Q: One proline stands out on this target: it sits in a short loop beside two helices, and several binder side chains gather around it. What are the two proteins?

Target, the DUF1273 domain-containing protein from Butyricicoccus pullicaecorum: MKQKICFMIGHRDTEETVYPALQRAVRQHVAEYGVNEFVVGRYGQFDRLAAHAVRCVKEEYPQVILTLLQPYYAEKPSSIQTDLFDHIWYPSQMEHVPYRFAIVRANRCAVEHADHLIAYVHRTPSQAGALLAYARRRETQGKMIVFSLTDFLL

Starting binder, a 74-residue minibinder: QLDFDEMSYEELKQLLYELVGEDGDEELFELFGFLDDFFDDGYYGHRYENEDEARREFREFMAAFKRAYRRKNQ

This is the structural model for those sequences.
Amino acid sequence: MKQKICFMIGHRDTEETVYPALQRAVRQHVAEYGVNEFVVGRYGQFDRLAAHAVRCVKEEYPQVILTLLQPYYAEKPSSIQTDLFDHIWYPSQMEHVPYRFAIVRANRCAVEHADHLIAYVHRTPSQAGALLAYARRRETQGKMIVFSLTDFLL
Amino acid sequence: QLDFDEMSYEELKQLLYELVGEDGDEELFELFGFLDDFFDDGYYGHRYENEDEARREFREFMAAFKRAYRRKNQ
């Protein structure tokens, strides 16, 4: 089975009204692009909605894997609902990263690892916006395909 | 020419955001992430418990940013 990975980013205060579009985007990436693994964070509302959207789509496409991006090795495992995720990924590049930068570095690693990005960015300056800009540069280099969720909300 | 010590948080954040967007430099990206988190009590879950620690980290941030800026602009 050829691995095709999609990372998902958005604002930590993302409104729940985004969820129907987010679920449609996830389904589209599975059905039309052959994505079989989604990587999500665990910090904020977008990440919560994204994980939920992938779990719903997994009911229809059971081959899909949901992976939690974890920026900290010594994270408190009891604070994570591990039964909601198939895998937990701690990027090897994190071993020398100061604690303050761990999430930022992990997100950048996730972009670099992904074949696809689903992004919800409607305000800048923001970390989600910076990640999206980085991903767009990688897209122009032919390294990944970027999907902006704001296109579905129109 | 820029006086970074006179810039507002929003001006500094905007400048750093633009610099990150231009070349995707990892150091600038991390500096932006630090700045974005510092004044909003951190989405990433960490408040400084100690004002001296917060001031020290901000001074280190400013020093690192000034060095990175000079490096990028020769």
């Amino acid at each position: 089975m050829k691995q095709k990975i999609c990372f998902m980013i958005g604002h930590r205060d993302t409104e729940e009204t985004v969820y129907p579009a987010l679920q449609r985007a996830v389904r589209q990436h599975v059905a039309e692009y052959g994505v079989n693994e989604f990587v999500v964070g665990r910090y904020g509302q977008f990440d919560r909605l994204a994980a939920h959207a992938v779990r719903c789509v997994k009911e229809e496409y059971p081959q899909v894997i949901l992976t939690l991006l974890q920026p900290y090795y010594a994270e408190k495992p009891s604070s994570i609902q591990t039964d909601l995720f198939d895998h937990i990924w701690y990027p090897s590049q994190m071993e020398h990263v100061p604690y303050r930068f761990a999430i930022v570095r992990a997100n950048r690693c996730a972009v670099e690892h992904a074949d696809h990005l689903i992004a919800y960015v409607h305000r800048t300056p923001s970390q989600a916006g910076a990640l999206l800009a980085y991903a767009r540069r990688r897209e122009t280099q032919g390294k990944m395909i970027v999907f902006s969720l704001t296109d579905f909300l129109l | 020419q820029l006086d970074f010590d006179e810039m507002s948080y929003e001006e500094l954040k905007q400048l750093l955001y633009e610099l990150v967007g231009e070349d995707g430099d990892e150091e600038l990206f991390e500096l932006f992430g630090f700045l974005d988190d510092f004044f909003d009590d951190g989405y990433y879950g960490h408040r400084y418990e100690n004002e001296d620690e917060a001031r020290r980290e901000f001074r280190e941030f400013m020093a690192a940013f000034k060095r990175a800026y000079r490096r990028k602009n020769q």

A: The proline is the target's Pro125, and in the starting model the binder's Lys13, Tyr17 and Phe32 all pack against it. Around it lie a helix carrying Arg100, Phe101, Val104, Arg105 and Arg108, and another running from Gln127 to Arg137. The site is therefore part greasy, part polar and rich in positive charge. Structures and outcomes here are both computed: a structure prediction model's interface score, not a laboratory assay, settles each comparison, and whether any design really binds is unknown. Each variant is compared with the current lead and replaces it only if computed binding goes up.

Q: Take helix 1 and helix 2 of the binder. What do Glu22Phe and Glu30Arg do together?

A: Computed binding goes down sharply. In the current lead, Glu30 packs on the target's Phe101 and forms a salt bridge with its Arg105, while Glu22 has no steady contact. The model finds no dependable placement for the variant. A likely reason is charge: Arg30 would put a positive group where the target is already positive.

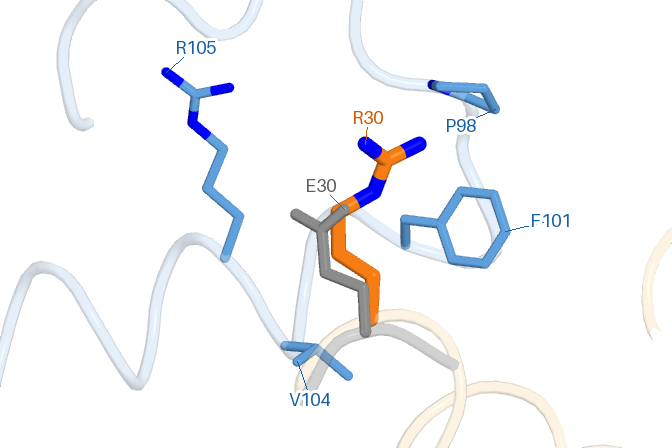
Glu30Arg on the binder, with the old side chain gray, the new one orange, and the target's Pro98, Phe101, Val104 and Arg105 blue. The close-ups each come from a single predicted structure, whose polar contacts are dashed; the text counts only contacts that most of the models share.

Q: What about Tyr17Phe in helix 1, paired with Glu57Arg in helix 3?

A: This pair is predicted to diminish binding by a large margin. Tyr17 packs on the target's Thr124, Pro125, Gly129 and Ala130, and Glu57 forms a salt bridge with Arg100; neither contact can be traced reliably in the variant. Phe17 keeps the ring and loses only the hydroxyl, whereas Arg57 sets like charge against like, which may be the greater harm. The pair can't separate the two.

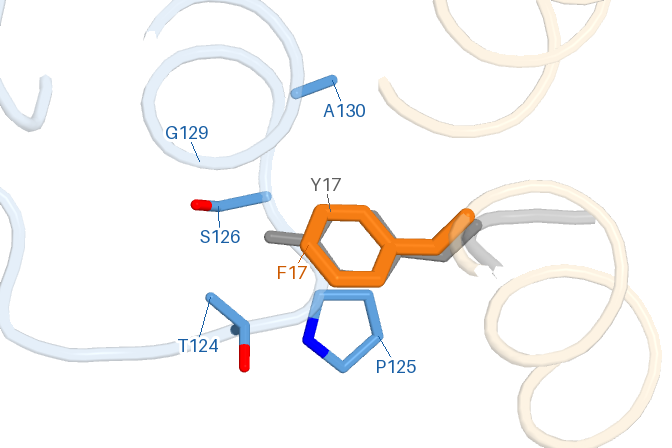
Tyr17Phe beside the target's Thr124, Pro125, Ser126, Gly129 and Ala130.

Q: And Tyr17Ser with Tyr44Met, the second in a binder loop?

A: Again computed binding goes down a long way. Tyr17 has the contacts just described, and Tyr44 packs on the target's Ile103 and Gln127 and hydrogen-bonds to Gln127. Both replacements remove an aromatic ring and its hydroxyl, which probably costs packing and polar contact alike. No trustworthy pose shows what takes their place.

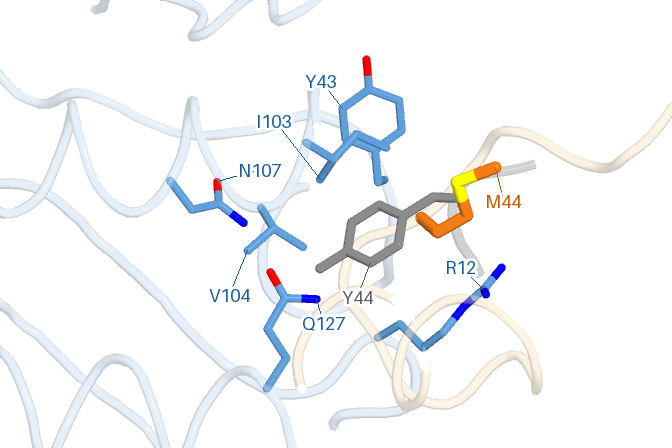
Tyr44Met near the target's Arg12, Tyr43, Ile103, Val104, Asn107 and Gln127.

Q: Suppose Glu30Arg is combined with Tyr44Ile.

A: The variant falls far below the current lead in computed binding. At stake are Glu30's salt bridge to Arg105 and Tyr44's packing and hydrogen bond at Gln127. Reversed charge at 30 is a plausible cause, and isoleucine at 44 can't offer a side-chain hydrogen bond. The share owed to each stays unknown.

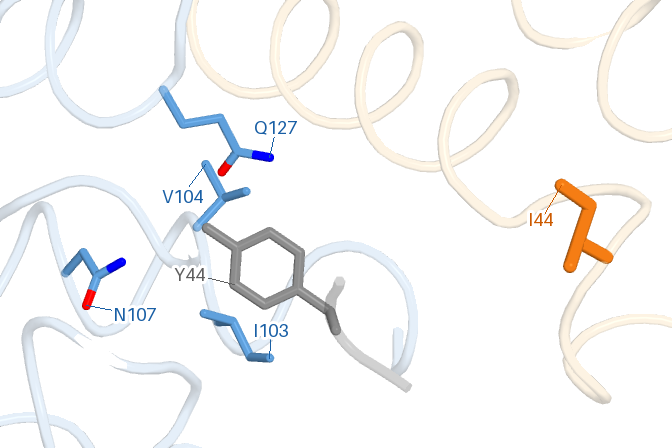
Tyr44Ile, laid onto the earlier design's pose, with the target's Ile103, Val104, Asn107 and Gln127.

Q: Gly33Leu and Phe38Tyr both fall in helix 2. How do they fare?

A: Binding is predicted to drop steeply. Yet Gly33 only grazes the target's Val104 and Gln127, and Phe38 has no steady contact at all. The contacts don't explain so large a loss, and the variant's own interface is too uncertain to help.

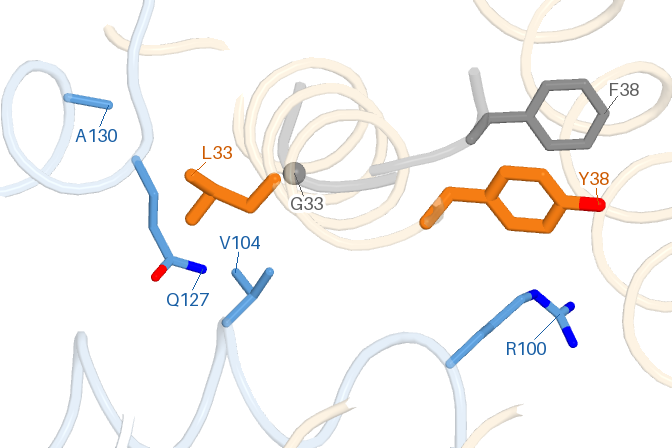
Gly33Leu and Phe38Tyr, with the target's Arg100, Val104, Gln127 and Ala130.

Q: Now two tryptophans: Lys13Trp in helix 1 and Asp25Trp in the loop after it.

A: Computed binding goes down heavily. Lys13 packs on Pro125, and Asp25 makes only slight contact with the target's Arg108. Tryptophan replaces a flexible, charged chain at 13 with a rigid, bulky one, which may suit that spot poorly. Nothing in the variant's pose is firm enough to confirm this.

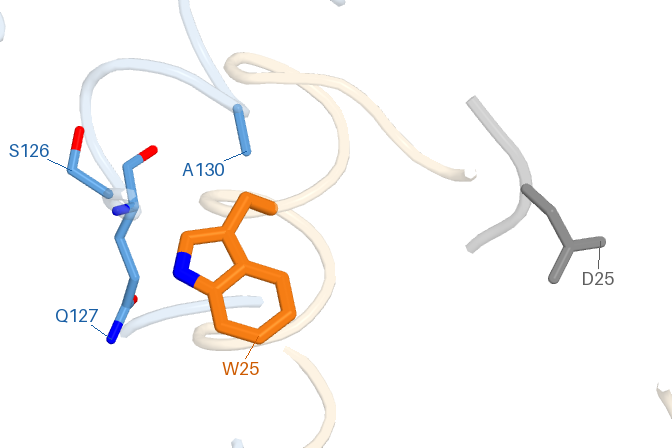
Asp25Trp, laid onto the earlier design's pose, near the target's Ser126, Gln127 and Ala130.

Q: Lys13Arg is a gentler change. What happens when it comes with Glu57Asn?

A: Computed binding holds about level, so the current lead stays. Arg13 still packs on Pro125 and its side chain adds a hydrogen bond to that residue's backbone. Asn57 gives up the salt bridge with Arg100, keeping only a faint touch. Elsewhere, the binder's Asp40 gains packing on the target's Arg12, while the binder's Tyr43 loses its packing on the target's Tyr43. Gains and losses may roughly cancel.

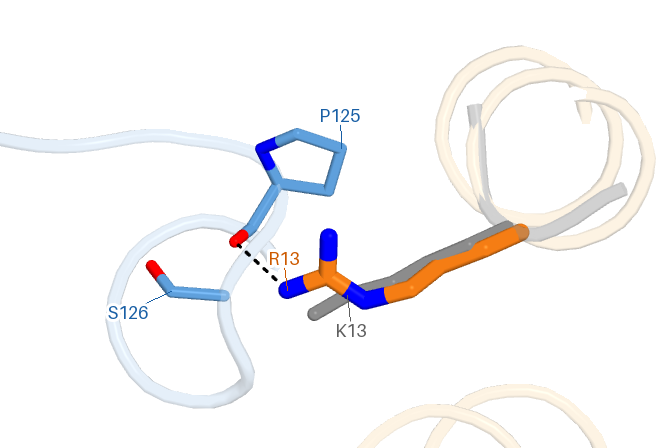
Lys13Arg beside the target's Pro125 and Ser126.

Q: What of Phe32Asn in helix 2 with Tyr43His in the loop?

A: The prediction is a severe loss of binding. Phe32 packs on Pro125, Ser126, Gln127 and Ala130; the binder's Tyr43 packs on the target's Arg12, Tyr43 and Gly44. Asparagine is smaller and polar, so it probably can't fill the greasy part of Phe32's place. How much His43 adds to the damage is unclear.

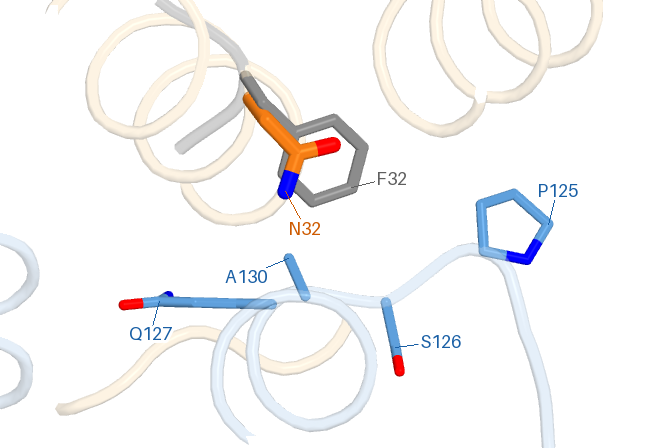
Phe32Asn against the target's Pro125, Ser126, Gln127 and Ala130.

Q: Tyr17Gln joins His46Tyr, a loop replacement. Does glutamine serve at 17?

A: Not in this pairing: computed binding goes down by a wide margin. Tyr17 loses its ring to a flexible polar chain, a poor match for packing on Pro125 and Ala130. His46 has no steady target contact, so its part can't be read from the interface.

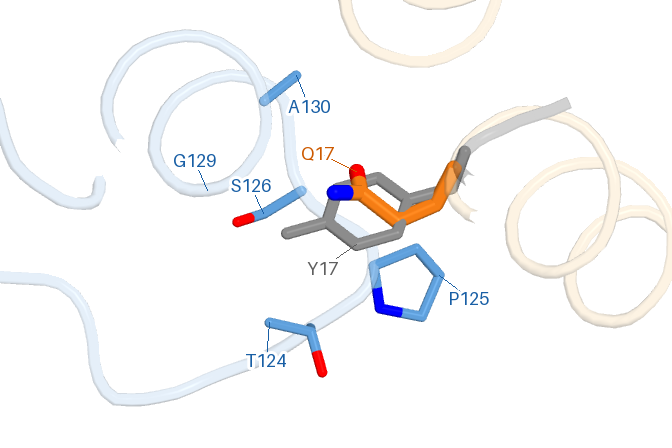
Tyr17Gln with the target's Thr124, Pro125, Ser126, Gly129 and Ala130.

Q: Consider two loop replacements, Asp25Tyr and Tyr43Glu.

A: They are together predicted to diminish binding greatly. Asp25 has little to lose beyond a slight touch on Arg108. The binder's Tyr43 has more, since it packs on the target's Arg12, Tyr43 and Gly44. Glutamate brings a charge that could attract Arg12, but it lacks the ring, which may matter more here.

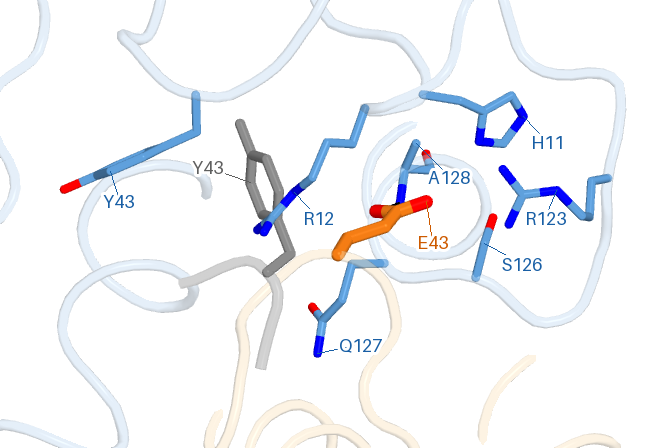
Tyr43Glu on the binder, with the target's His11, Arg12, Tyr43, Arg123, Ser126, Gln127 and Ala128.

Q: Gly24Gln sits in the loop between helices 1 and 2, and Glu57Leu in helix 3. Their effect?

A: Computed binding is essentially unchanged, and the current lead stays. Residue 24 keeps its backbone hydrogen bond to Arg108, and the new glutamine side chain packs on the target's Tyr134 and Arg137. Leu57 has no steady contact, so the salt bridge to Arg100 is gone. The added packing may offset that loss.

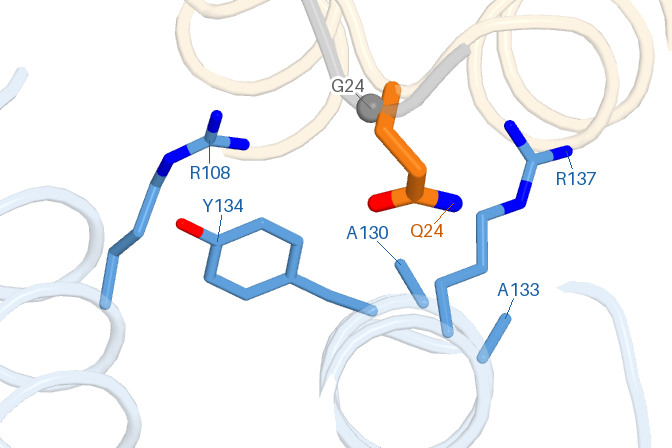
Gly24Gln near the target's Arg108, Ala130, Ala133, Tyr134 and Arg137.

Q: Asp25Gln with Phe34Met, then, the latter in helix 2?

A: Computed binding goes down sharply. Phe34 packs on the target's Phe101, while Asp25 barely meets Arg108. Methionine is still nonpolar but has no aromatic ring to set against Phe101, a possible reason for the drop. The variant's pose is too unsure to test it.

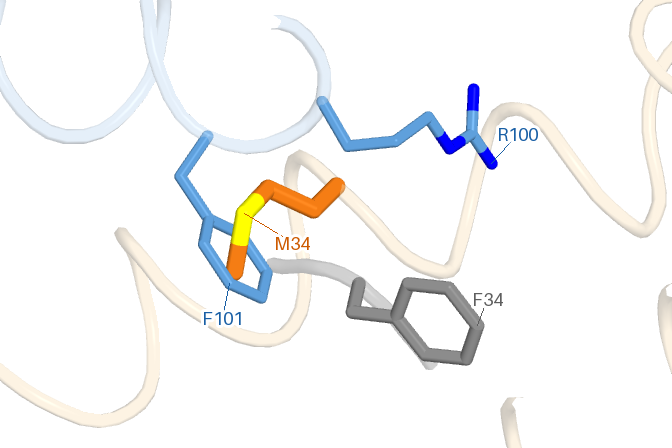
Phe34Met, laid onto the earlier design's pose, with the target's Arg100 and Phe101.

Q: Phe32Tyr keeps the ring at 32. How does it do alongside Glu22Ala?

A: Binding is predicted to weaken plainly, though not as drastically as in the asparagine variant at 32. Phe32 packs across Pro125, Ser126, Gln127 and Ala130, and tyrosine adds a polar hydroxyl that may sit badly there. Glu22 has no steady contact to lose. With both replaced at once, the cause remains open.

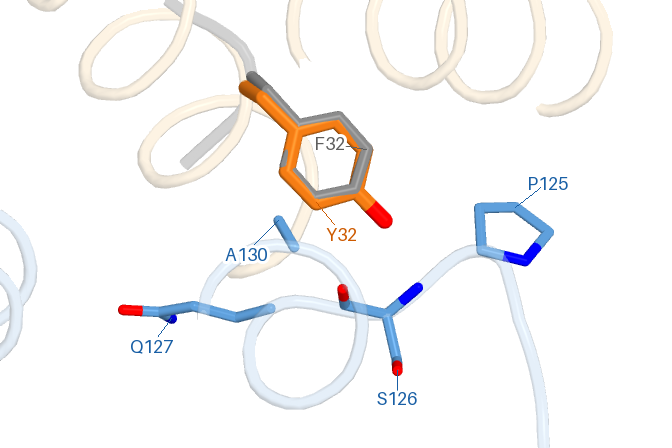
Phe32Tyr with the target's Pro125, Ser126, Gln127 and Ala130.

Q: Two glycines give way in Gly21Tyr and Gly33Met, in helices 1 and 2. The result?

A: Computed binding goes down clearly. Gly21 makes a backbone hydrogen bond to Arg137, and a side chain as large as tyrosine may disturb it. Gly33 has only slight contact with Val104 and Gln127. The model gives no reliable view of either new side chain.

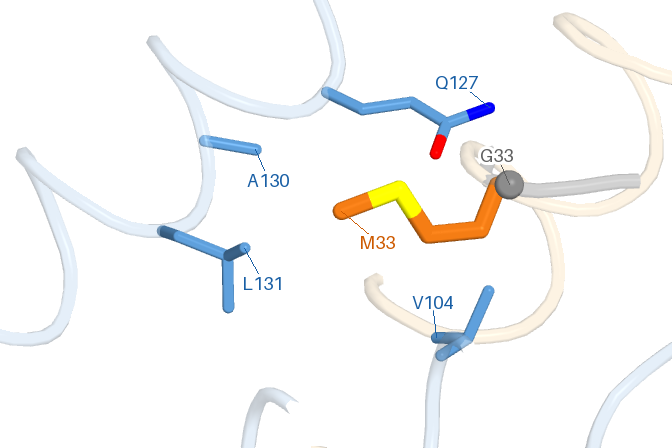
Gly33Met near the target's Val104, Gln127, Ala130 and Leu131.

Q: What if Tyr17Ile is paired with Glu30Gln?

A: This variant is predicted to bind far less well. Isoleucine is greasy but has no ring or hydroxyl for the Pro125 side of the site. Glutamine is close to glutamate in size but uncharged, so it can't keep the salt bridge with Arg105. Either loss could contribute.

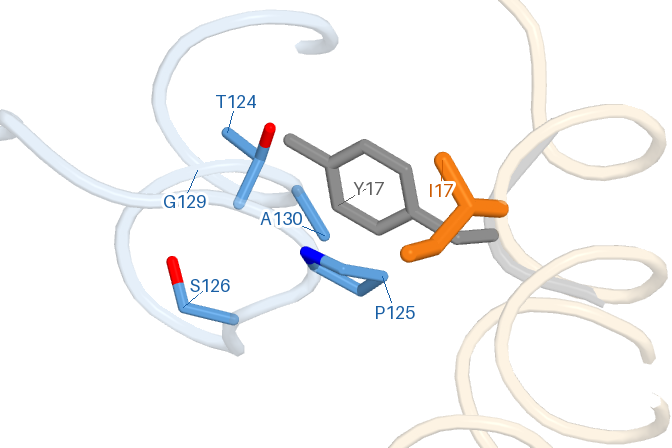
Tyr17Ile, laid onto the earlier design's pose, with the target's Thr124, Pro125, Ser126, Gly129 and Ala130.

Q: Gly33Tyr goes into helix 2 and Arg47Tyr into the loop before helix 3. Where does that lead?

A: Computed binding goes up by a large margin, and the variant becomes the current lead with both replacements carried forward. Tyr33 packs on Val104 and Gln127 and hydrogen-bonds to the target's Asn107, where glycine offered almost nothing. Tyr17 also gains Ser126, Phe29 gains Tyr134 and Asp37 gains a hydrogen bond to Gln127, while Phe34 loses its packing on Phe101. Tyrosine's mix of ring and hydroxyl probably suits this mixed surface. Residue 47 has no steady contact before or after, so its share is unknown.

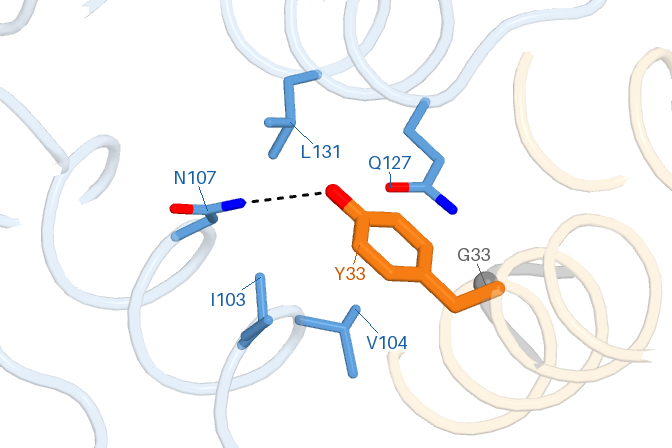
Gly33Tyr with the target's Ile103, Val104, Asn107, Gln127 and Leu131.

Q: On that new lead, what do Glu22Lys and Phe34Lys do?

A: They are predicted to diminish binding severely. In this lead Glu22 lightly touches the target's Arg137, and Phe34 lightly touches Arg100. Each lysine would bring positive charge towards an arginine, so repulsion is a reasonable inference.

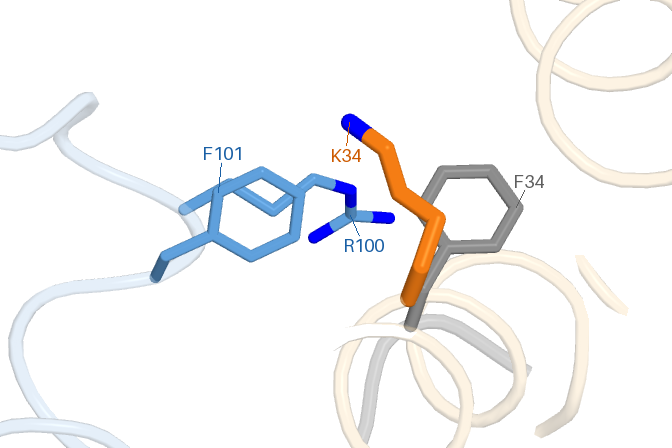
Phe34Lys, laid onto the earlier design's pose, near the target's Arg100 and Phe101.

Q: And Tyr17Thr with Phe38Ala?

A: Computed binding goes down steeply, leaving the lead in place. Tyr17 now packs on Thr124, Pro125, Ser126, Gly129 and Ala130. Threonine keeps a hydroxyl but is much smaller and has no ring, so it probably can't cover that surface. Phe38 touches nothing steadily, and its contribution can't be judged.

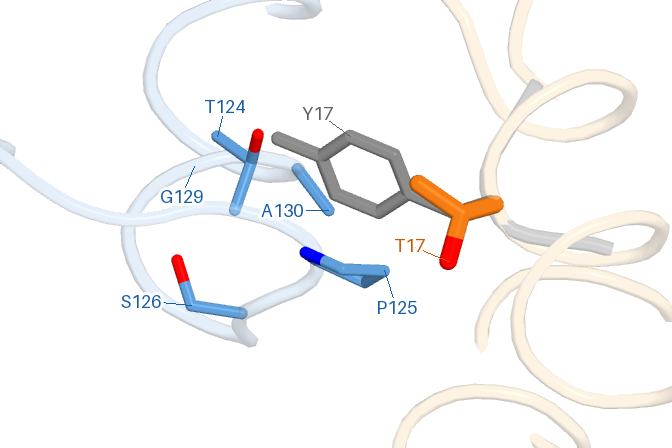
Tyr17Thr, laid onto the earlier design's pose, with the target's Thr124, Pro125, Ser126, Gly129 and Ala130.

Q: Gly21Val puts a small branched side chain in helix 1, and Asp25Ser changes the loop. What follows?

A: The pair is predicted to boost binding, by a plain margin, and both replacements are carried forward. Val21 packs on the target's Ala133 and keeps the backbone hydrogen bond to Arg137. Ser25 only brushes Arg108, as Asp25 did. Tyr17 loses Ser126 and Asp36 loses its packing on Gln127. A modest greasy side chain facing an alanine is the likeliest gain, though the two replacements aren't tested apart.

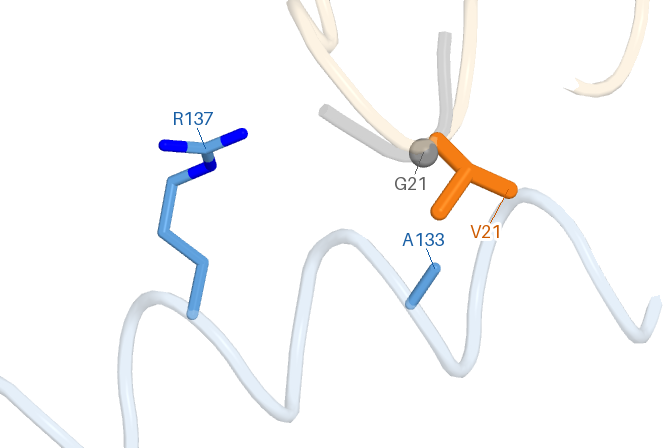
Gly21Val with the target's Ala133 and Arg137.

Q: Which design is best overall?

A: This one, which carries Gly21Val, Asp25Ser, Gly33Tyr and Arg47Tyr. Its computed binding is far above the starting design's.

Final binder: QLDFDEMSYEELKQLLYELVVEDGSEELFELFYFLDDFFDDGYYGHYYENEDEARREFREFMAAFKRAYRRKNQ

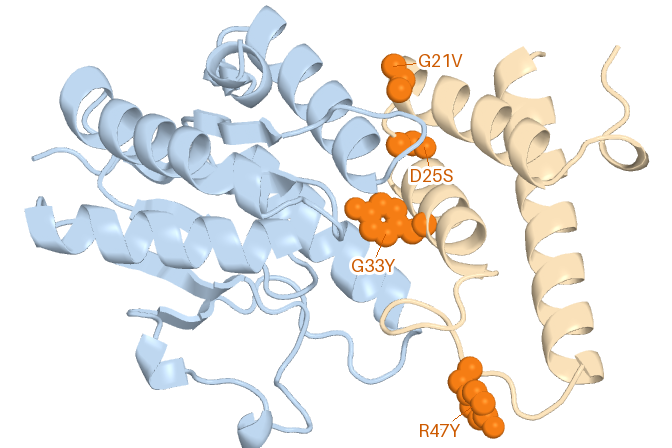
The whole final complex, with the target pale blue, the binder pale orange, and the side chains that differ from the start shown as orange spheres.

Q: So what does this target want from a binder?

A: The predictions favor a broad face built from helices 1 and 2. Near Pro125, they favor tyrosine at 17 and phenylalanine at 32: every replacement tried at either position comes with a loss, though always alongside another change. At 33, tyrosine looks best, reaching Val104, Gln127 and Asn107; the leucine and methionine variants both lose. At 21, a small greasy residue such as valine suits Ala133, while tyrosine appears in a losing pair. Phe29 adds greasy packing on Val104, Ala130 and Leu131 but is never varied.

The target's arginines favor acidic or neutral neighbors. Glutamate at 30 looks worth keeping, and new positive charge at 22, 30, 34 or 57 is best avoided, since each variant with it falls sharply. Position 13 is different: lysine or arginine both serve beside Pro125. The Glu57 salt bridge seems dispensable, as two variants without it hold level, though each gains contacts elsewhere. Aromatic residues at 34, 43 and 44 are the safer choice, with the same doubt about paired changes. At 25, serine is accepted in a winning pair, while tryptophan, tyrosine and glutamine appear only in losing ones.